Side-chain substitutions in a minibinder against a DUF4258 protein

An arginine projected from a helix of the target, with a phenylalanine and a pair of aspartates from the starting binder gathered around it. The target was a DUF4258 domain-containing protein from Cyanophyceae, and the binder was an 85-residue minibinder. All structures and binding effects described here were computed, and none was measured.

Target sequence: MPEIIWTSYLRYRATQRGFDLDLIENILRFSSERYYDVETDRAIAVGKHGEQLVLIPYEQSDNTITPITIHATTRQQIRFRLKTGRLIPNV

Starting binder sequence: MLKKLIEAIEKYIKKNKAKKLSEILFLMSIEERAEFFRKHFPEFKVELSKEIKGIFYFEDEEGNREAFSSDELIDLIDQVAEKLQ

Predicted complex (target, then binder):
Amino acid sequence: MPEIIWTSYLRYRATQRGFDLDLIENILRFSSERYYDVETDRAIAVGKHGEQLVLIPYEQSDNTITPITIHATTRQQIRFRLKTGRLIPNV
Amino acid sequence: MLKKLIEAIEKYIKKNKAKKLSEILFLMSIEERAEFFRKHFPEFKVELSKEIKGIFYFEDEEGNREAFSSDELIDLIDQVAEKLQ
Repeated sequence: MPEIIWTSYLRYRATQRGFDLDLIENILRFSSERYYDVETDRAIAVGKHGEQLVLIPYEQSDNTITPITIHATTRQQIRFRLKTGRLIPNV
Repeated sequence: MLKKLIEAIEKYIKKNKAKKLSEILFLMSIEERAEFFRKHFPEFKVELSKEIKGIFYFEDEEGNREAFSSDELIDLIDQVAEKLQ
């Protein structure tokens, strides 16, 4: 089970937007919805934080996952980025 | 800060009839978006993060500072434009 690396920026961002680190961890570990963002060269996990859909860019090594940031999103916004090629499905 | 930013975006869109601003910004690079915000929203000090690609810092005249991702800003602009229709 990979270790989650919590950066000071991610903690700041979660506090700023009211996101719970435990829920972020759950999404990073168990969400099946993954993309690659061609603009930032980062892996993306999408999942629900309560009733809210969130998008979490992260970096991954052999034994670590490092979430970089988090923000709220919608299905329409994800669909648009898939259609334009900004996001690519990532298994 | 968010309220001030929304008001500035509304003012810009109305003045310039820029209904499609989010689409225009979407086609720009992150650096081009930063230059756009610096040029057209001088009431904010706008900086790109040197450490985290795609993160903008906005600082108002009172020194309040808030981080936004580039896509977060584009989506906010889209939402503001939609409400002004």

That arginine was target Arg81. In the starting model it formed salt bridges with Asp71 and Asp75 on the binder's fourth helix, while Phe26 on the second helix lay against it. The binder's strands ran past target Tyr9, Arg13 and Arg17. Each trial made one substitution in the running best, initially the starting design, and the substitution was carried forward only if the prediction improved.

1. Phe68Lys, in the binder's third strand, was predicted to be a strongly affinity-reducing change. The phenylalanine had only grazed target Arg13 and Arg17, yet with lysine the binder could not be placed reliably on the target. A positive charge beside those arginines may have been unfavorable, or the ring may have supported the binder's own fold. The starting design remained the running best.

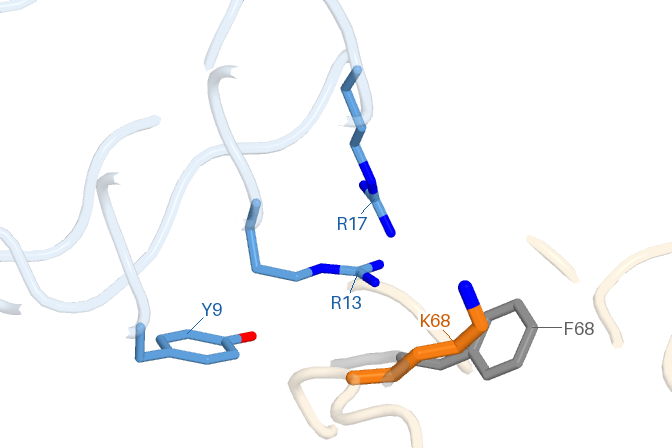
Phe68Lys is shown with the old side chain in gray, the new one in orange, and target Tyr9, Arg13 and Arg17 in blue. The close-ups each come from a single predicted structure, whose polar contacts are dashed; the discussion ignores those that don't recur across predictions.

2. Incorporating Arg33Phe in the binder's third helix reduced predicted affinity. The arginine had formed a salt bridge with target Glu39, although it also sat near the like charge of target Arg86. The variant gave no dependable model of the complex, so the loss of that salt bridge was only a possible explanation. Arg33 stayed.

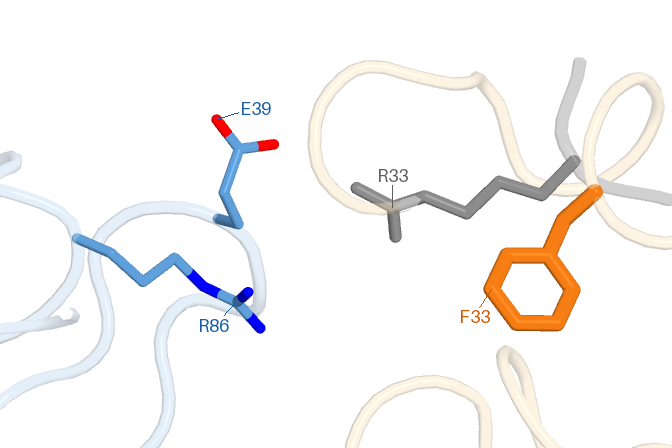
Binder substitution Arg33Phe is shown with target Glu39 and Arg86.

3. Ile55Val, on the binder's second strand, brought computed binding down against the running best. Isoleucine had rested against target Tyr9 and Thr69, whereas the valine variant's position on the target was uncertain. Valine keeps the branched shape that suits a strand but is one carbon smaller, and it may have filled the space less well. The substitution was dropped.

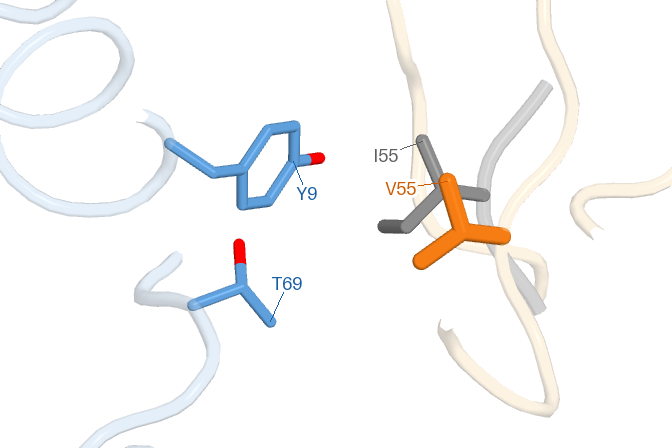
Binder substitution Ile55Val is shown with target Tyr9 and Thr69.

4. With Asp78Ser in its fourth helix, the binder's modelled hold on the target became tighter. Neither aspartate nor serine made a persistent contact with the target in this comparison, so the contacts did not explain the gain. The variant became the running best, and Ser78 was carried forward.

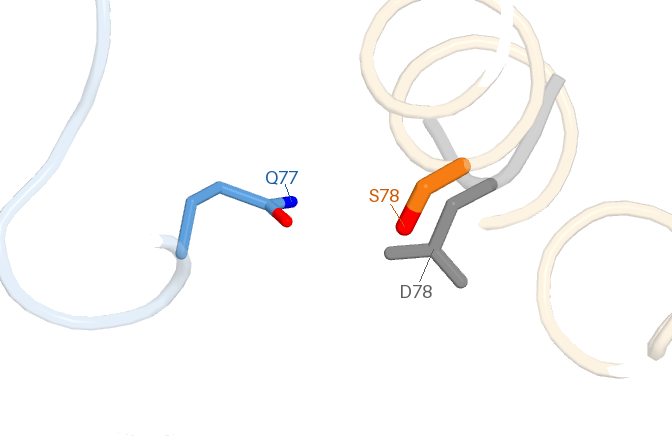
Binder substitution Asp78Ser is shown with target Gln77.

5. Asp71Gly, also in the binder's fourth helix, was an affinity-reducing change in the prediction. The aspartate had formed salt bridges with target Arg81 and Arg86, despite lying near the target's acidic Asp37 and Glu39. Glycine offered only a backbone hydrogen bond to Arg81. Elsewhere, binder Glu23 met target Phe80, and binder Asp75 gained hydrogen bonds to target His71 and Thr73. The lost salt bridges apparently mattered more, and glycine may also have weakened the helix. Asp71 was retained.

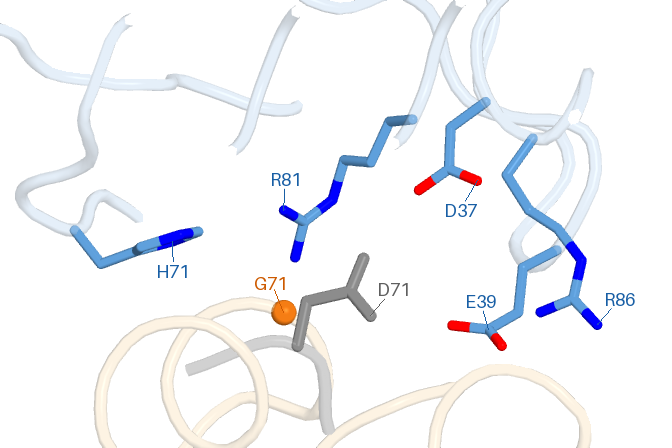
Binder substitution Asp71Gly is shown with target Asp37, Glu39, His71, Arg81 and Arg86.

6. Incorporating Phe26Leu in the binder's second helix greatly boosted predicted affinity. Phenylalanine had lain against target Phe80, Arg81, Thr84 and Arg86, and leucine kept all of these but Thr84. That threonine was now met by binder Leu27, while binder Glu23 reached target Phe80 and binder Asp75 hydrogen-bonded to target His71. The smaller hydrophobic side chain plausibly let its neighbors settle closer. Leu26 joined Ser78 in the running best.

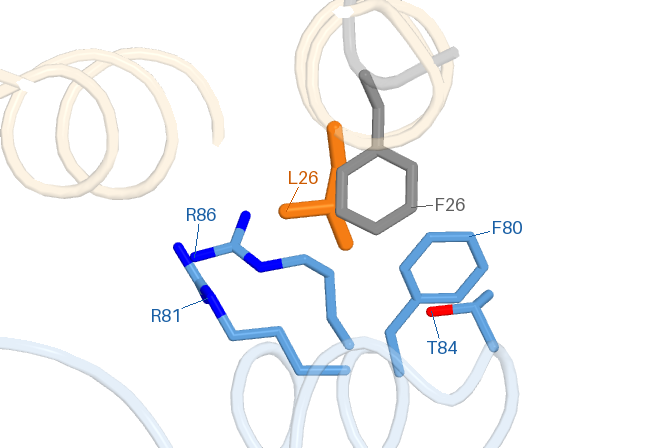
Binder substitution Phe26Leu is shown with target Phe80, Arg81, Thr84 and Arg86.

7. Ala8Ser, on the binder's first helix, left computed binding roughly flat against the running best. Neither residue had a lasting contact with the target, consistent with a small change away from the interface having little effect. The substitution was not kept.

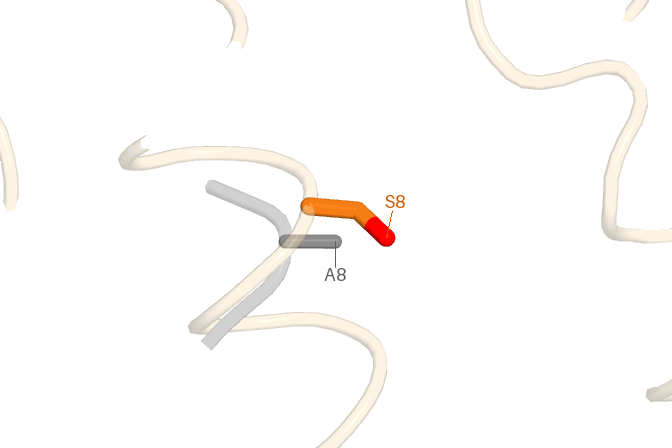
Binder substitution Ala8Ser is shown with no target residue near enough to draw.

8. With Ser78Leu in its fourth helix, the binder's predicted hold became far looser. In the running best, which now included Leu26, the serine touched target Gln77 and hydrogen-bonded to it. Leucine only brushed target Gln76 and Gln77, and packing was lost between binder Leu27 and target Thr84 and between binder Asp75 and target His71. A bulky side chain without a hydroxyl probably disturbed the seating of the helix. Ser78 stayed.

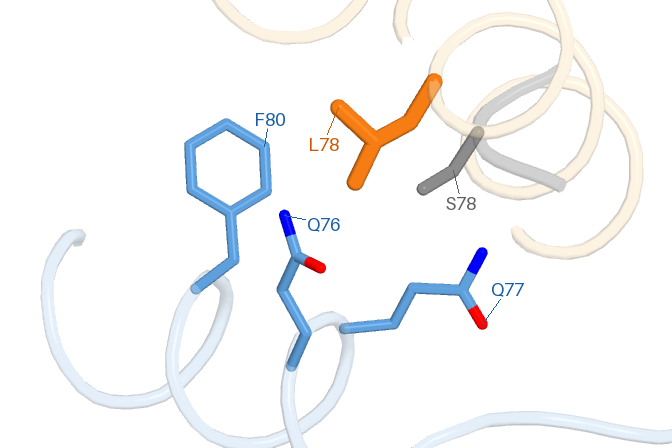
Binder substitution Ser78Leu is shown with target Gln76, Gln77 and Phe80.

9. Glu82Thr, near the end of the binder's fourth helix, was computed to be an essentially affinity-neutral change. Glutamate had made only glancing contact with target Gln76, and threonine made none that persisted, so there seemed to be little to lose in this arrangement. The running best kept Glu82.

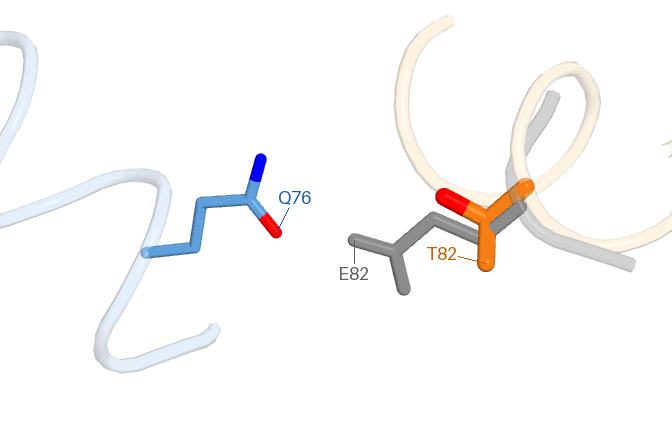
Binder substitution Glu82Thr is shown with target Gln76.

10. Incorporating Leu26Asp in the binder's second helix reduced predicted affinity. Leucine had nestled against target Phe80, Arg81 and Arg86. Aspartate still touched Phe80 and formed salt bridges with both arginines. A charged group must shed water to enter an interface, and that cost, together with the smaller hydrophobic surface, may have outweighed the new pairing. Leu26 was retained.

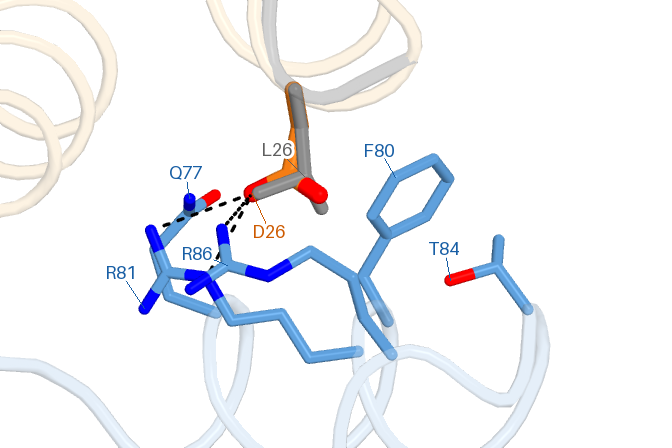
Binder substitution Leu26Asp is shown with target Gln77, Phe80, Arg81, Thr84 and Arg86.

11. Asp75Trp, on the binder's fourth helix, sent computed binding far below the running best. The aspartate had fitted against target His71, Thr73 and Gln77, hydrogen-bonding to each, and had formed a salt bridge with target Arg81. Tryptophan merely leaned on target Ala72 and Thr73. Nearby contacts shifted too, with binder Leu27 moving from target Thr84 to Phe80 and binder Leu26 leaving target Arg86. The large ring seemed a poor replacement for a polar network, and it was dropped.

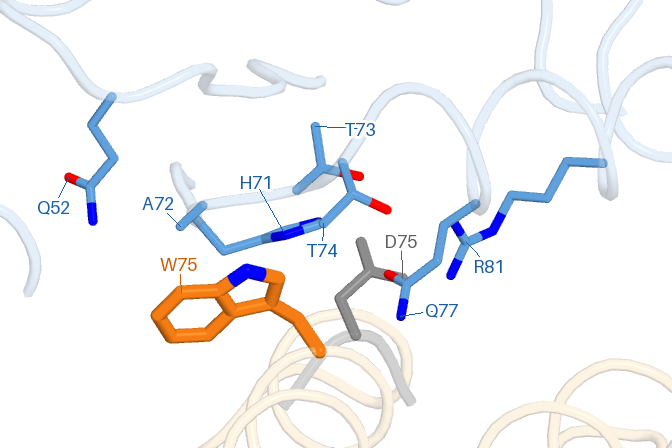
Binder substitution Asp75Trp is shown with target residues including His71, Ala72, Thr73, Gln77 and Arg81.

12. With Asp75Thr at the same position, the binder's modelled hold became much looser. Of the aspartate's partners, threonine kept only target Arg81, through a hydrogen bond in place of the salt bridge. Binder Leu27 and Ser78 also lost their packing against target Thr84 and Gln77, respectively. Being small and polar was apparently not enough, which pointed to a need for the carboxylate. Asp75 stayed.

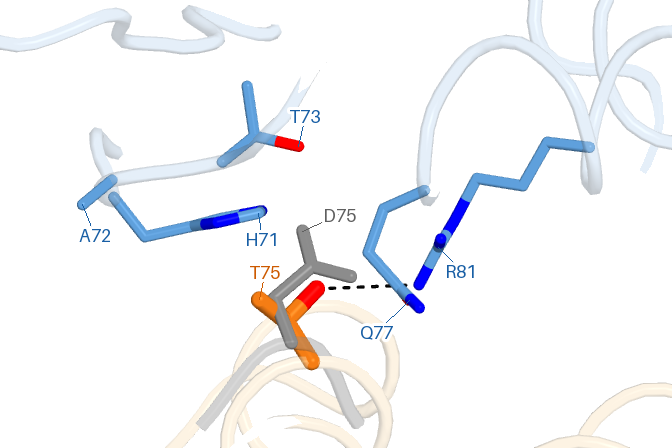
Binder substitution Asp75Thr is shown with target His71, Ala72, Thr73, Gln77 and Arg81.

13. Asp75Ala on the binder was predicted to be a strongly affinity-reducing change. A methyl group could supply neither the aspartate's hydrogen bonds nor its salt bridge to target Arg81, and no trustworthy bound arrangement emerged. Because alanine generally suits helices, the missing polar contacts were a likelier cause than damage to the helix. The running best was unchanged.

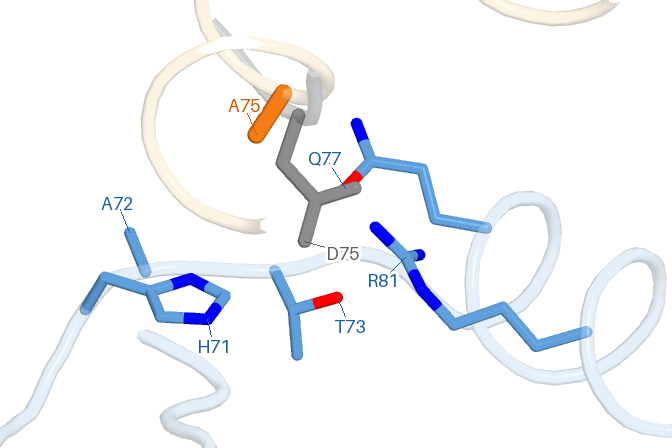
Binder substitution Asp75Ala is shown with target His71, Ala72, Thr73, Gln77 and Arg81.

14. Incorporating Ser78Thr in the binder's fourth helix sharply reduced predicted affinity. Threonine still touched target Gln77 but lacked serine's hydrogen bond to it, and binder Asp75 lost its own hydrogen bond to that glutamine. The extra methyl group may have turned the hydroxyl away or crowded the site, a reminder that similar residues need not be interchangeable. Ser78 was retained.

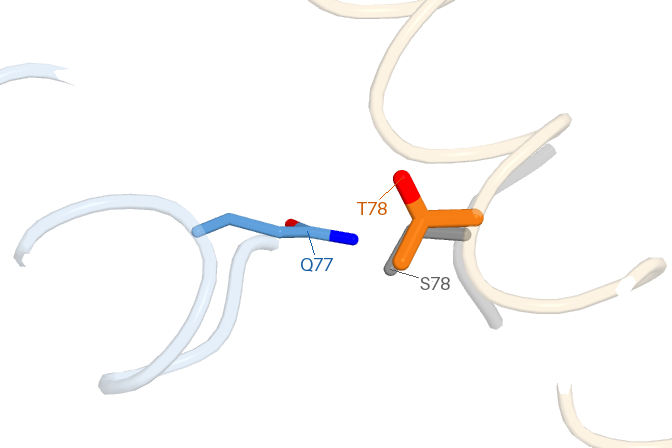
Binder substitution Ser78Thr is shown with target Gln77.

15. Asp71Trp, on the binder's fourth helix, took computed binding down from the running best. Tryptophan spread across target Leu55, His71, Arg81 and Leu87, but gave up the aspartate's salt bridges to target Arg81 and Arg86. Target His71 also gained a hydrogen bond from binder Ser69 while losing its contacts with binder Asp75. As with glycine here, new contacts apparently could not repay the loss of the charge. Asp71 stayed.

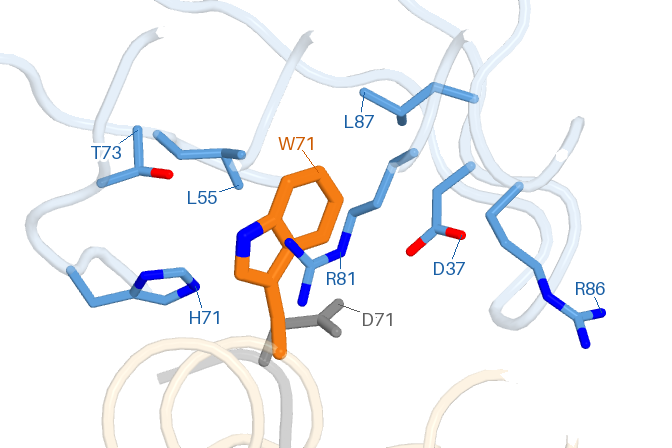
Binder substitution Asp71Trp is shown with target residues including Leu55, His71, Arg81, Arg86 and Leu87.

16. With Lys53Gly in one of its loops, the binder's predicted hold became tighter. Lysine had hydrogen-bonded to the backbone of target Glu39, touched target Thr40 and made a backbone hydrogen bond to target Arg42. Glycine kept none of these, and binder Leu26, Leu27 and Ile30 drew away from target Arg86, Thr84 and Glu39, respectively. In exchange, binder Ser22 settled against target Gln77 with hydrogen bonds. A more flexible loop may have allowed a better seating, although the contacts alone did not establish why. Gly53 entered the running best alongside Leu26 and Ser78.

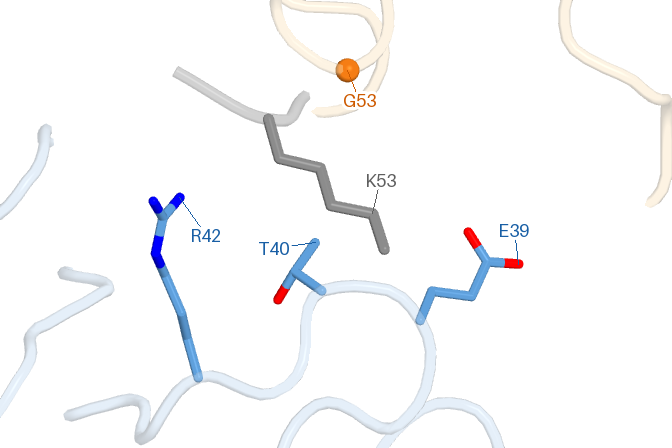
Binder substitution Lys53Gly is shown with target Glu39, Thr40 and Arg42.

17. Glu82Val, in the binder's fourth helix, was computed to be a strongly affinity-reducing change. In the new running best the glutamate lay against target Thr74, whereas valine found no stable partner. Binder Ser22 lost its contacts with target Gln77, and earlier contacts returned, including the salt bridge from binder Arg33 to target Glu39. Threonine had been tolerated here before the Thr74 contact appeared, so the position may have gained importance, though the two trials differed in both side chain and background. Glu82 was retained.

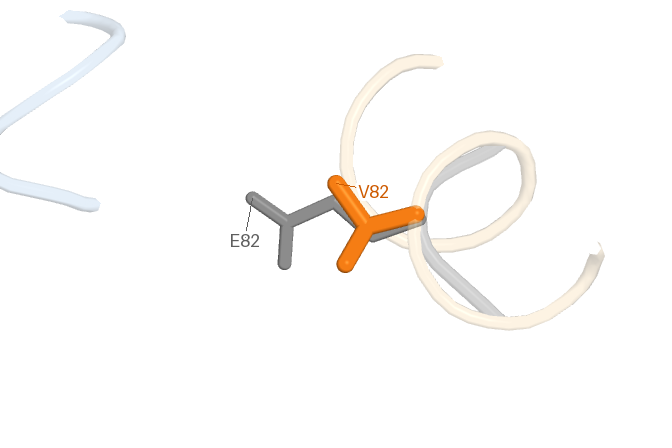
Glu82Val is shown with the old binder laid onto the new pose and no target residue near enough to draw.

18. Incorporating Glu72Arg in the binder's fourth helix greatly reduced predicted affinity. Glutamate had formed a salt bridge with target Arg17 and rested against target His71, while the arginine variant could not be positioned with any certainty. Reversing the charge probably turned attraction into repulsion. The substitution was dropped.

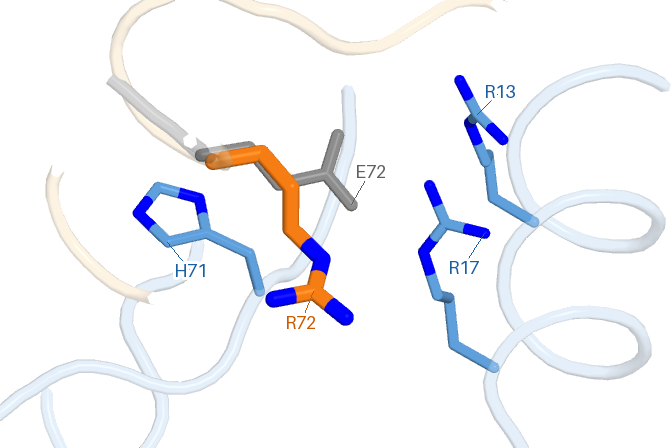
Glu72Arg is shown with the variant laid onto the earlier design's pose, beside target Arg13, Arg17 and His71.

The best design overall carried Phe26Leu, Lys53Gly and Asp78Ser. It was predicted to bind far better than the starting design, and its interface was modelled with confidence.

Final binder sequence: MLKKLIEAIEKYIKKNKAKKLSEILLLMSIEERAEFFRKHFPEFKVELSKEIGGIFYFEDEEGNREAFSSDELIDLISQVAEKLQ

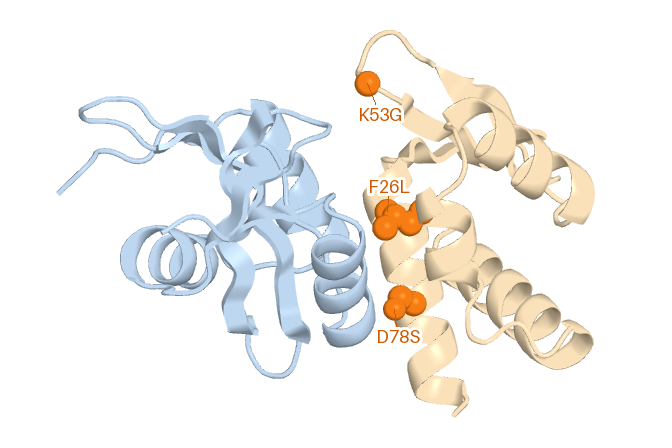
The whole final complex is shown with the target in pale blue, the binder in pale orange, and the side chains that differ from the start as orange spheres.

Against this target, the predictions favored an acidic face on the binder's fourth helix. In the final model, binder Asp75 paired with target Arg81 and hydrogen-bonded to target His71 and Thr73, and every replacement tried for it was very costly. Binder Asp71 paired with target Arg81 and Arg86, and binder Glu72 with target Arg17. Further along that helix, the predictions preferred a small, unbranched serine at position 78 over aspartate, threonine or leucine, and glutamate over valine at position 82. Both residues ended up against target Thr74.

On the binder's second helix, the predictions favored a medium-sized hydrophobic side chain at position 26, where leucine suited target Phe80 and Arg81 better than an aromatic ring or an acid did. They also favored glycine over lysine at binder loop position 53, and keeping binder Phe68 beside target Arg17. Binder Arg33 and Ile55 fared better than their replacements, although neither was part of the final interface.

The changes to avoid, by these predictions, were new positive charges near target Arg13 and Arg17, removal of the carboxylates at binder positions 71, 72 and 75, and extra bulk at binder position 78. Added contacts were an unreliable guide on their own, since both the salt bridges of binder Asp26 and the broad packing of binder Trp71 came with weaker predicted binding.